# A helical minibinder against a LexA-type DNA-binding domain

The target was a LexA repressor DNA-binding domain-containing protein from Bacillales: MLTRRQREVLDAIITFTQENNYPPTVREIGSMIGSKSPSTVQDLLKKLKRKGFVTWEPKIPRTIRIIKRIERRVKHGTRGKEPDYRVC

The starting design was a minibinder of 92 residues: PSLSAIQSSVAPQLMALMKLGFALEQKVKSGESVSEEDLKTLKQKRDRMKKSVKEAKKAGLEQADFYAEMLKRTEARIKIIEKLQKEVEANQ

Here is the predicted structure of the unmutated complex.
Amino acid sequence: MLTRRQREVLDAIITFTQENNYPPTVREIGSMIGSKSPSTVQDLLKKLKRKGFVTWEPKIPRTIRIIKRIERRVKHGTRGKEPDYRVC
Amino acid sequence: PSLSAIQSSVAPQLMALMKLGFALEQKVKSGESVSEEDLKTLKQKRDRMKKSVKEAKKAGLEQADFYAEMLKRTEARIKIIEKLQKEVEANQ
Repeated sequence: MLTRRQREVLDAIITFTQENNYPPTVREIGSMIGSKSPSTVQDLLKKLKRKGFVTWEPKIPRTIRIIKRIERRVKHGTRGKEPDYRVC
Repeated sequence: PSLSAIQSSVAPQLMALMKLGFALEQKVKSGESVSEEDLKTLKQKRDRMKKSVKEAKKAGLEQADFYAEMLKRTEARIKIIEKLQKEVEANQ
């Protein structure tokens, strides 16, 4: 179960990556979700990582990857056909 | 207006602008025509964001440079959409 702020972080990662073709930094995520504090964003990211939604390489910028997507539609039994952000 | 209020206004505008821009670009890249209404909506969001970025810069918001850069990328995306839309229309 994701909190609203956790969902906003995940959405920001997806949206930024779609626009720019590379993942955002912690500061850029903060700017996109309206947070003043990098530590707040880092805590949200750690919770998302613990829950299996994202991962990254410590100390290397722009390495955040989506592991697990939030399913958006369940009508008609279809799975989302949106871009897969999982890393193989 | 306070810095917090400005950031609270600009951040969701950026998200909406980027989401719509991506959706319309994918539509036109697939050969599907983008409606005049959708393109107008995207440009209205761009214009609103431009005004908000100007206000953010005037107020000294630290993140204003980030928002301005994202706006610049969206403006470039709109030009790409318009170019591809002309090609879609020429092929109909």

The site comprised helical target residues between Asp11 and Ile33, along with the loop from Gly34 to Lys36. Binder helix 1 lay against target Asp11, Thr15, Gln18 and Met32, while binder helix 3 ran from target Ser31 past Phe16 to Glu19 and Asn20.

All structures were computed, and every statement about binding is a prediction drawn from a modeled interface, not a measurement. Each design was made from the best one so far, the incumbent, and compared with it.

## The two helices and their contacts near target Ser31

The first design, Lys79Ala, left predicted affinity about the same. Binder position 79 lay in helix 3, and neither side chain made steady contact with the target, so the interface apparently had little use for this charge. The starting design remained the incumbent.

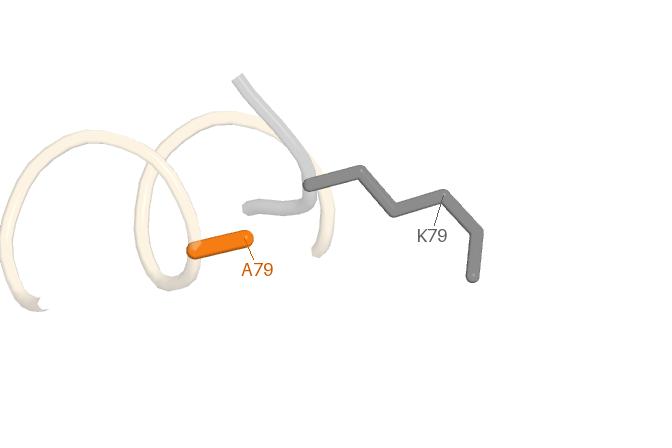
Lys79Ala, with no target residue near enough to draw; close-ups show old side chains in gray, new ones in orange and target residues in blue. Here and below, any dashes link polar atoms that lie close in one sampled model; the text goes by what most predictions agree on, which may be fewer bonds.

Tyr67Leu was predicted to weaken binding and was dropped. In helix 3, the tyrosine had rested against target Ser31 and hydrogen-bonded to its backbone. Leucine, shorter and without a hydroxyl, made no lasting contact. Binder Ala11 gained packing against target Ile33, but this seemingly did not make up for the loss.

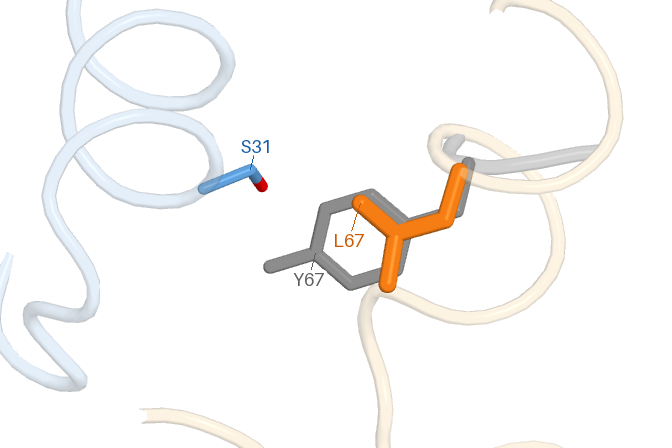
Tyr67Leu beside target Ser31.

Glu25Phe outperformed the starting design in silico and became the incumbent. Neither residue at this helix 1 position touched the target consistently, so the contacts did not explain the gain. An indirect effect on the binder's own packing or charge was possible.

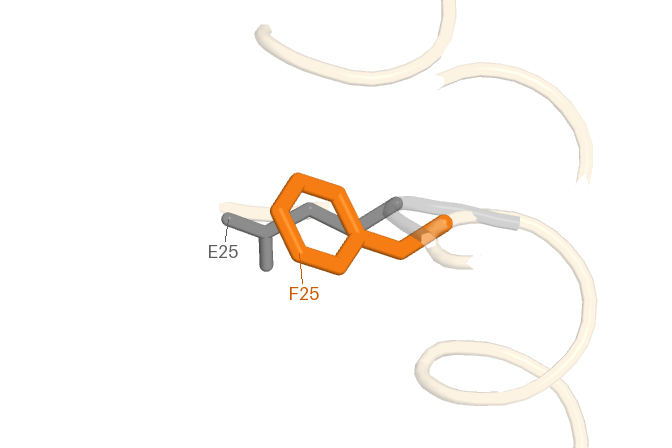
Glu25Phe, with no target residue close enough to appear.

## Helix 1 and the contacts around target Glu19

Together, Met15His and Phe22Ala were expected to hurt binding badly, and neither was kept. Histidine lay against the same target residues as methionine had: Asp11, Ala12, Thr15 and Met32. A rigid, polar ring may nevertheless have suited this partly nonpolar patch less well than a flexible, hydrophobic chain. Further along helix 1, alanine only grazed target Gln18, which phenylalanine had covered. Either substitution could have caused the decline.

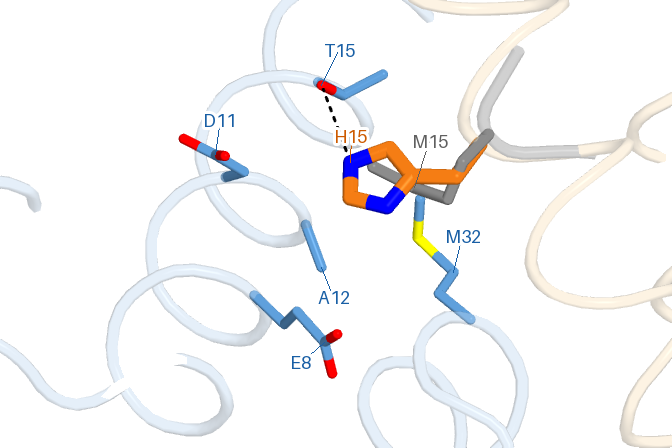
Met15His among target Glu8, Asp11, Ala12, Thr15 and Met32.

Predicted affinity decreased sharply with Ala11Glu and Lys19Gln, leaving the incumbent in place. Binder Ala11 had sat at the margin of target Ser31 through Gly34, and binder Lys19 had formed a salt bridge with target Asp11. The new design could not be placed reliably on the target. Crowding at position 11 and loss of the charge pair were both plausible causes.

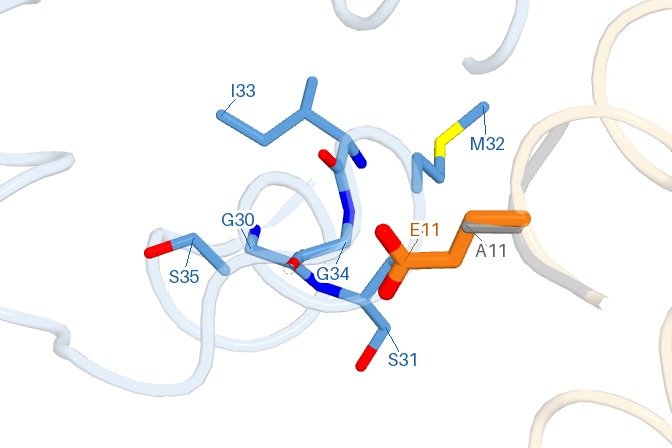
Ala11Glu laid onto the earlier design's pose, near target Gly30 through Ser35.

The design carrying Arg73Tyr and Arg77His was predicted to bind far more weakly and was set aside. On helix 3, Arg73 had hydrogen-bonded to target Asn20 and Tyr22, while Arg77 had formed a salt bridge with target Glu19 and a hydrogen bond to its backbone. No dependable binding arrangement emerged for the new pair. Trading long, positive side chains for largely neutral rings probably disrupted this polar network.

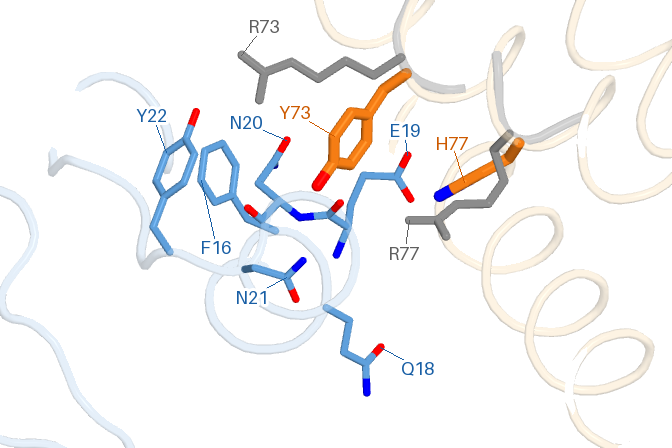
Arg73Tyr and Arg77His overlaid on the earlier pose, with target Phe16 and Gln18 through Tyr22.

Ala11Asn underperformed in silico and was not retained. Like alanine, asparagine merely brushed target Ser31 through Gly34, and the changes appeared elsewhere. Binder Thr74 gained hydrogen bonds to target Glu19, but binder Glu62 lost its salt bridge with target Arg27, and binder Tyr67 stopped packing against target Ser31. The larger side chain may have nudged the whole binder.

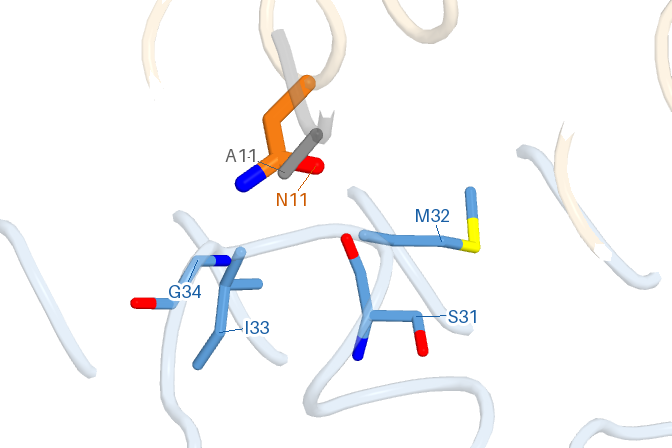
Ala11Asn next to target Ser31, Met32, Ile33 and Gly34.

Combining Phe22Ile with Arg77Tyr was predicted to weaken binding greatly, so the incumbent stood. The model gave no trustworthy placement from which to read new contacts. Tyrosine could not have reproduced arginine's salt bridge with target Glu19, and isoleucine, branched near the backbone, may have fitted target Gln18 poorly. Their effects could not be separated.

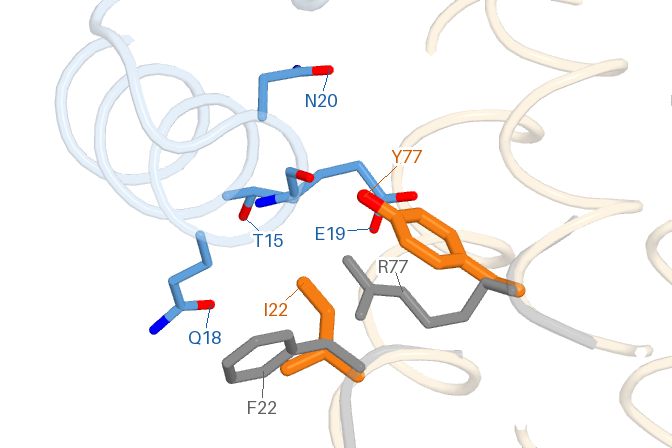
Arg77Tyr and Phe22Ile superimposed on the earlier pose, near target Thr15, Gln18, Glu19 and Asn20.

## Helix 3 along target Phe16, Glu19 and Met32

Met70Phe brought a large decrease in predicted affinity and was discarded. Methionine had leaned on target Phe16; phenylalanine did so too and also reached target Asn20, while binder Ala11 picked up target Met32. However, binder Arg73 no longer packed against Asn20, and the salt bridge from binder Glu62 to target Arg27 disappeared. A ring with no polar group may have disturbed its neighbors without offering Asn20 a hydrogen bond.

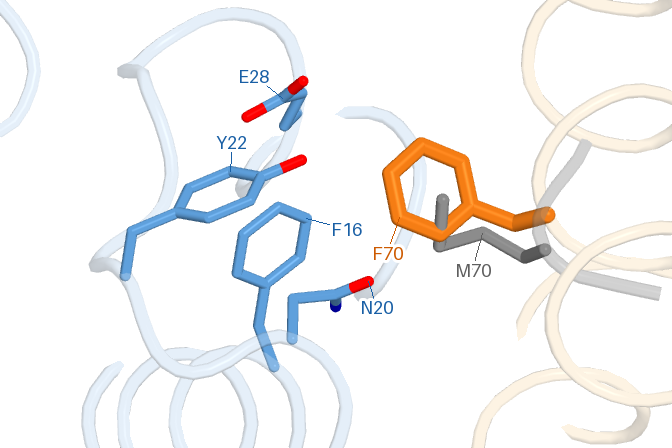
Met70Phe with target Phe16, Asn20, Tyr22 and Glu28.

Arg77Lys was predicted to strengthen binding and joined Glu25Phe in the incumbent. Lysine preserved the salt bridge with target Glu19 and lay against that residue, though it lacked arginine's hydrogen bond to the backbone. This suggested that the positive charge mattered more than that bond, and that the slimmer side chain fitted well here.

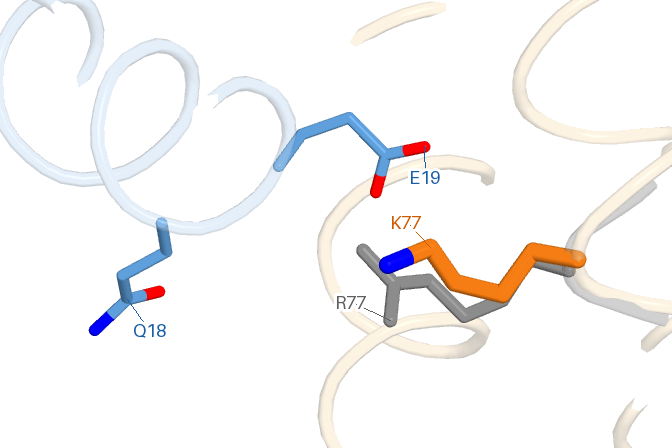
Arg77Lys beside target Gln18 and Glu19.

With Met70Ile, the binder was predicted to bind much more weakly, and methionine stayed. Isoleucine gave up the contact with target Phe16 and found no steady replacement, while binder Lys77 lost its packing against target Glu19. The shorter, branched side chain probably could not span the gap to the target.

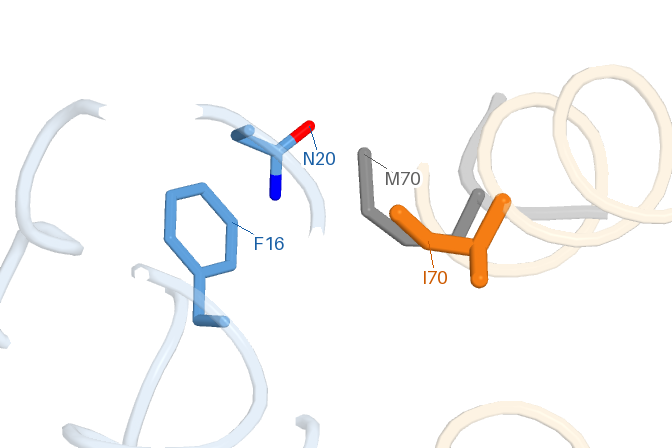
Met70Ile near target Phe16 and Asn20.

Phe66Met underperformed by a wide margin in silico and was rejected. The helix 3 phenylalanine had nestled among target Phe16, Glu28, Ser31 and Met32. Methionine kept Glu28 and Ser31 and added Arg27, but lost the hydrophobic partners. Binder Met70 gained contacts with target Glu28 and Met32, and binder Gln63 left target Ser31. A broad, flat ring apparently filled this space better than a flexible chain.

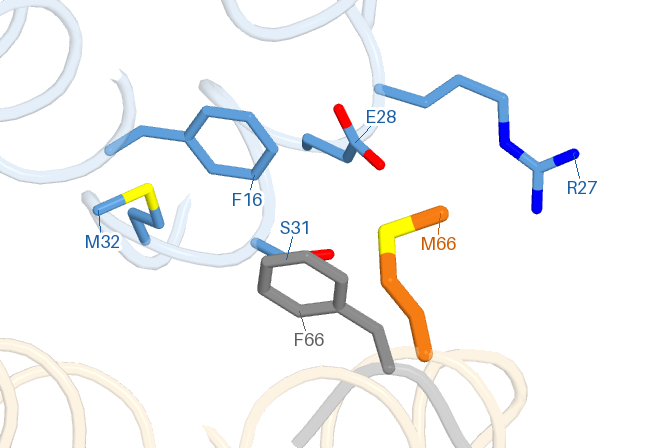
Phe66Met amid target Phe16, Arg27, Glu28, Ser31 and Met32.

## The target's Gly34 loop and the Asp11 to Asn20 surface

Ala11Ser made no clear difference to predicted affinity, so alanine was retained. Where alanine had only skimmed the surface, serine packed against target Met32 and hydrogen-bonded to the backbone of target Gly34. Serine was perhaps small enough to fit where asparagine had not. Its hydrogen bond may simply have replaced one to water, bringing no net gain.

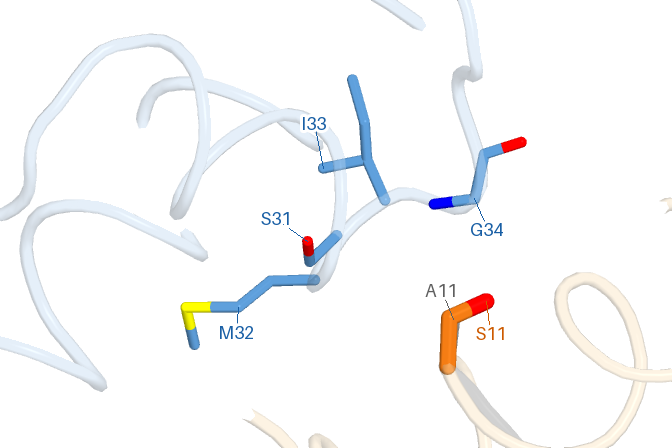
Ala11Ser alongside target Ser31 through Gly34.

Lys19Pro with Arg73Thr was expected to hurt binding severely and went no further. Binder Pro19 touched target Thr15, but the salt bridge with target Asp11 was gone. Binder Thr73 rested against target Glu19, without arginine's hydrogen bonds to target Asn20 and Tyr22. Proline also lacks the backbone NH that a helix uses for hydrogen bonding, so distortion of helix 1 may have compounded these losses.

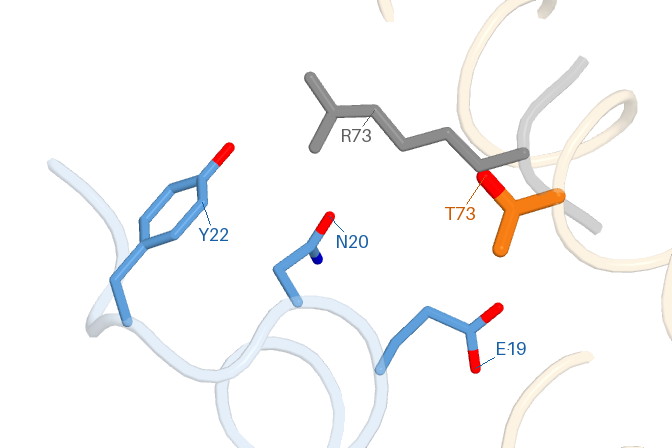
Arg73Thr with target Glu19, Asn20 and Tyr22.

The design with Met70Tyr and Thr74Gln was predicted to bind more tightly and became the incumbent. Tyr70 left target Phe16 to lie against target Glu19 and Asn20, hydrogen-bonding to the latter. One helical turn away, Gln74 hydrogen-bonded to target Glu19, which threonine had scarcely reached. The gain came although binder Gln63 lost target Ser31, binder Phe66 lost target Phe16, and binder Arg73 lost its bond to target Tyr22.

Tyrosine's hydroxyl might explain the contrast with phenylalanine at position 70. Neither substitution was tried alone, however, so the credit belonged to the pair.

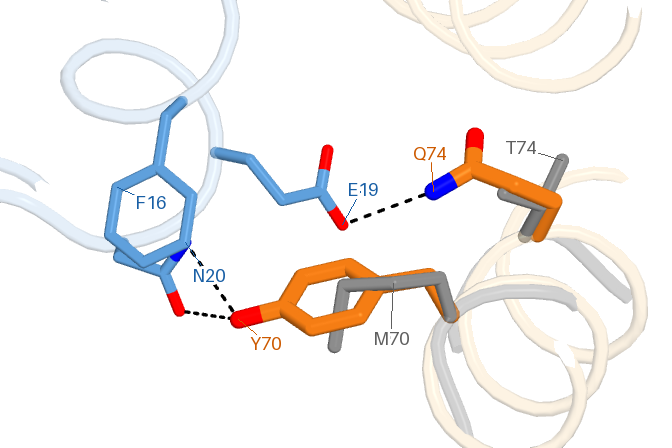
Met70Tyr and Thr74Gln with target Phe16, Glu19 and Asn20, the old binder laid onto the new pose.

## Around target Gln18 and the edges of the interface

Phe22Leu performed about as well as the incumbent in silico and did not replace it. Leucine packed against target Gln18 as phenylalanine had, suggesting that this contact did not need an aromatic ring. The earlier alanine and isoleucine had each come with another substitution, so their individual effects remained unknown.

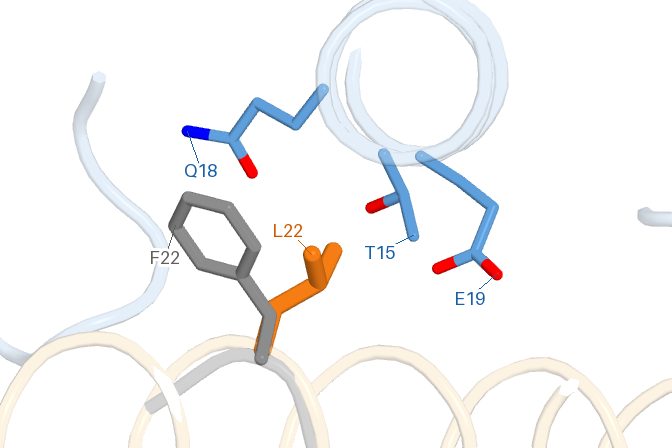
Phe22Leu near target Thr15, Gln18 and Glu19.

Predicted affinity decreased steeply with Asp65Pro, which was not carried forward. The aspartate had made no steady contact with the target, yet the proline design found no reliable position on it. Proline probably distorted helix 3 just before binder Phe66 and Tyr67, misplacing side chains that did make contact.

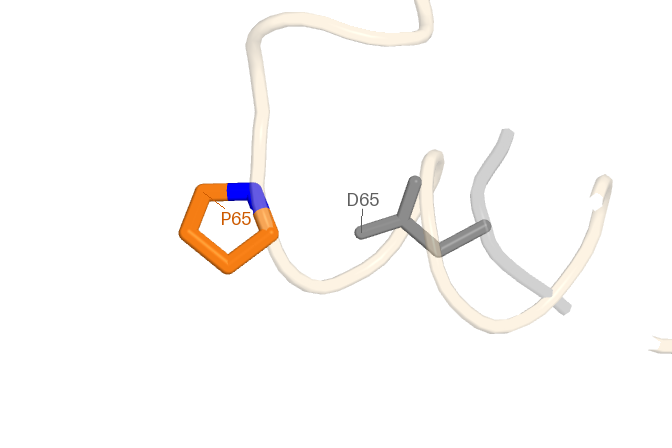
Asp65Pro placed on the earlier design's pose, with no target residue near enough to show.

Ser8Arg was expected neither to help nor to hurt, and the incumbent was unchanged. Both side chains at this helix 1 position made only glancing contact with target Gly34. The added length and charge apparently found no partner there.

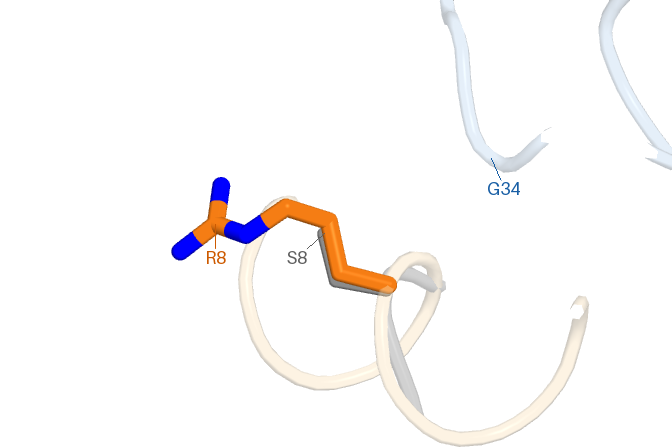
Ser8Arg near target Gly34.

## What the target wants from a binder

The best design carried Glu25Phe, Met70Tyr, Thr74Gln and Arg77Lys: PSLSAIQSSVAPQLMALMKLGFALFQKVKSGESVSEEDLKTLKQKRDRMKKSVKEAKKAGLEQADFYAEYLKRQEAKIKIIEKLQKEVEANQ

It was predicted to bind far more tightly than the starting design, and its interface was modeled with confidence.

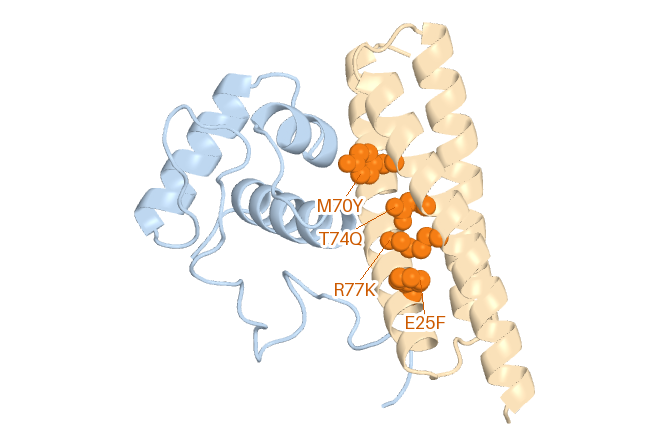
The final complex, with the target in pale blue, the binder in pale orange and side chains that differ from the start as orange spheres.

On binder helix 3, the predictions favored aromatic residues at positions 66 and 67: phenylalanine against target Glu28, Ser31 and Met32, and tyrosine bonding to the Ser31 backbone. Further along, they favored long side chains able to hydrogen-bond or pair charges. Binder Tyr70 and Arg73 engaged target Asn20, while binder Gln74 and Lys77 engaged target Glu19.

On helix 1, the favored design kept Met15 and Met18 against target Thr15 and Met32, and Lys19 paired with target Asp11, although none was varied alone. The same held for the loop salt bridge from binder Glu62 to target Arg27. Binder position 22 accepted phenylalanine or leucine against target Gln18, and position 11 did best with a small residue. Phe25 was favored for reasons the contacts did not reveal.

The predictions argued against proline within these helices, phenylalanine or isoleucine at binder position 70 alongside Thr74, and giving up the aromatics at positions 66 and 67. Designs that removed the positive charge at binder position 19, 73 or 77 also fared poorly in silico, though each carried more than one substitution.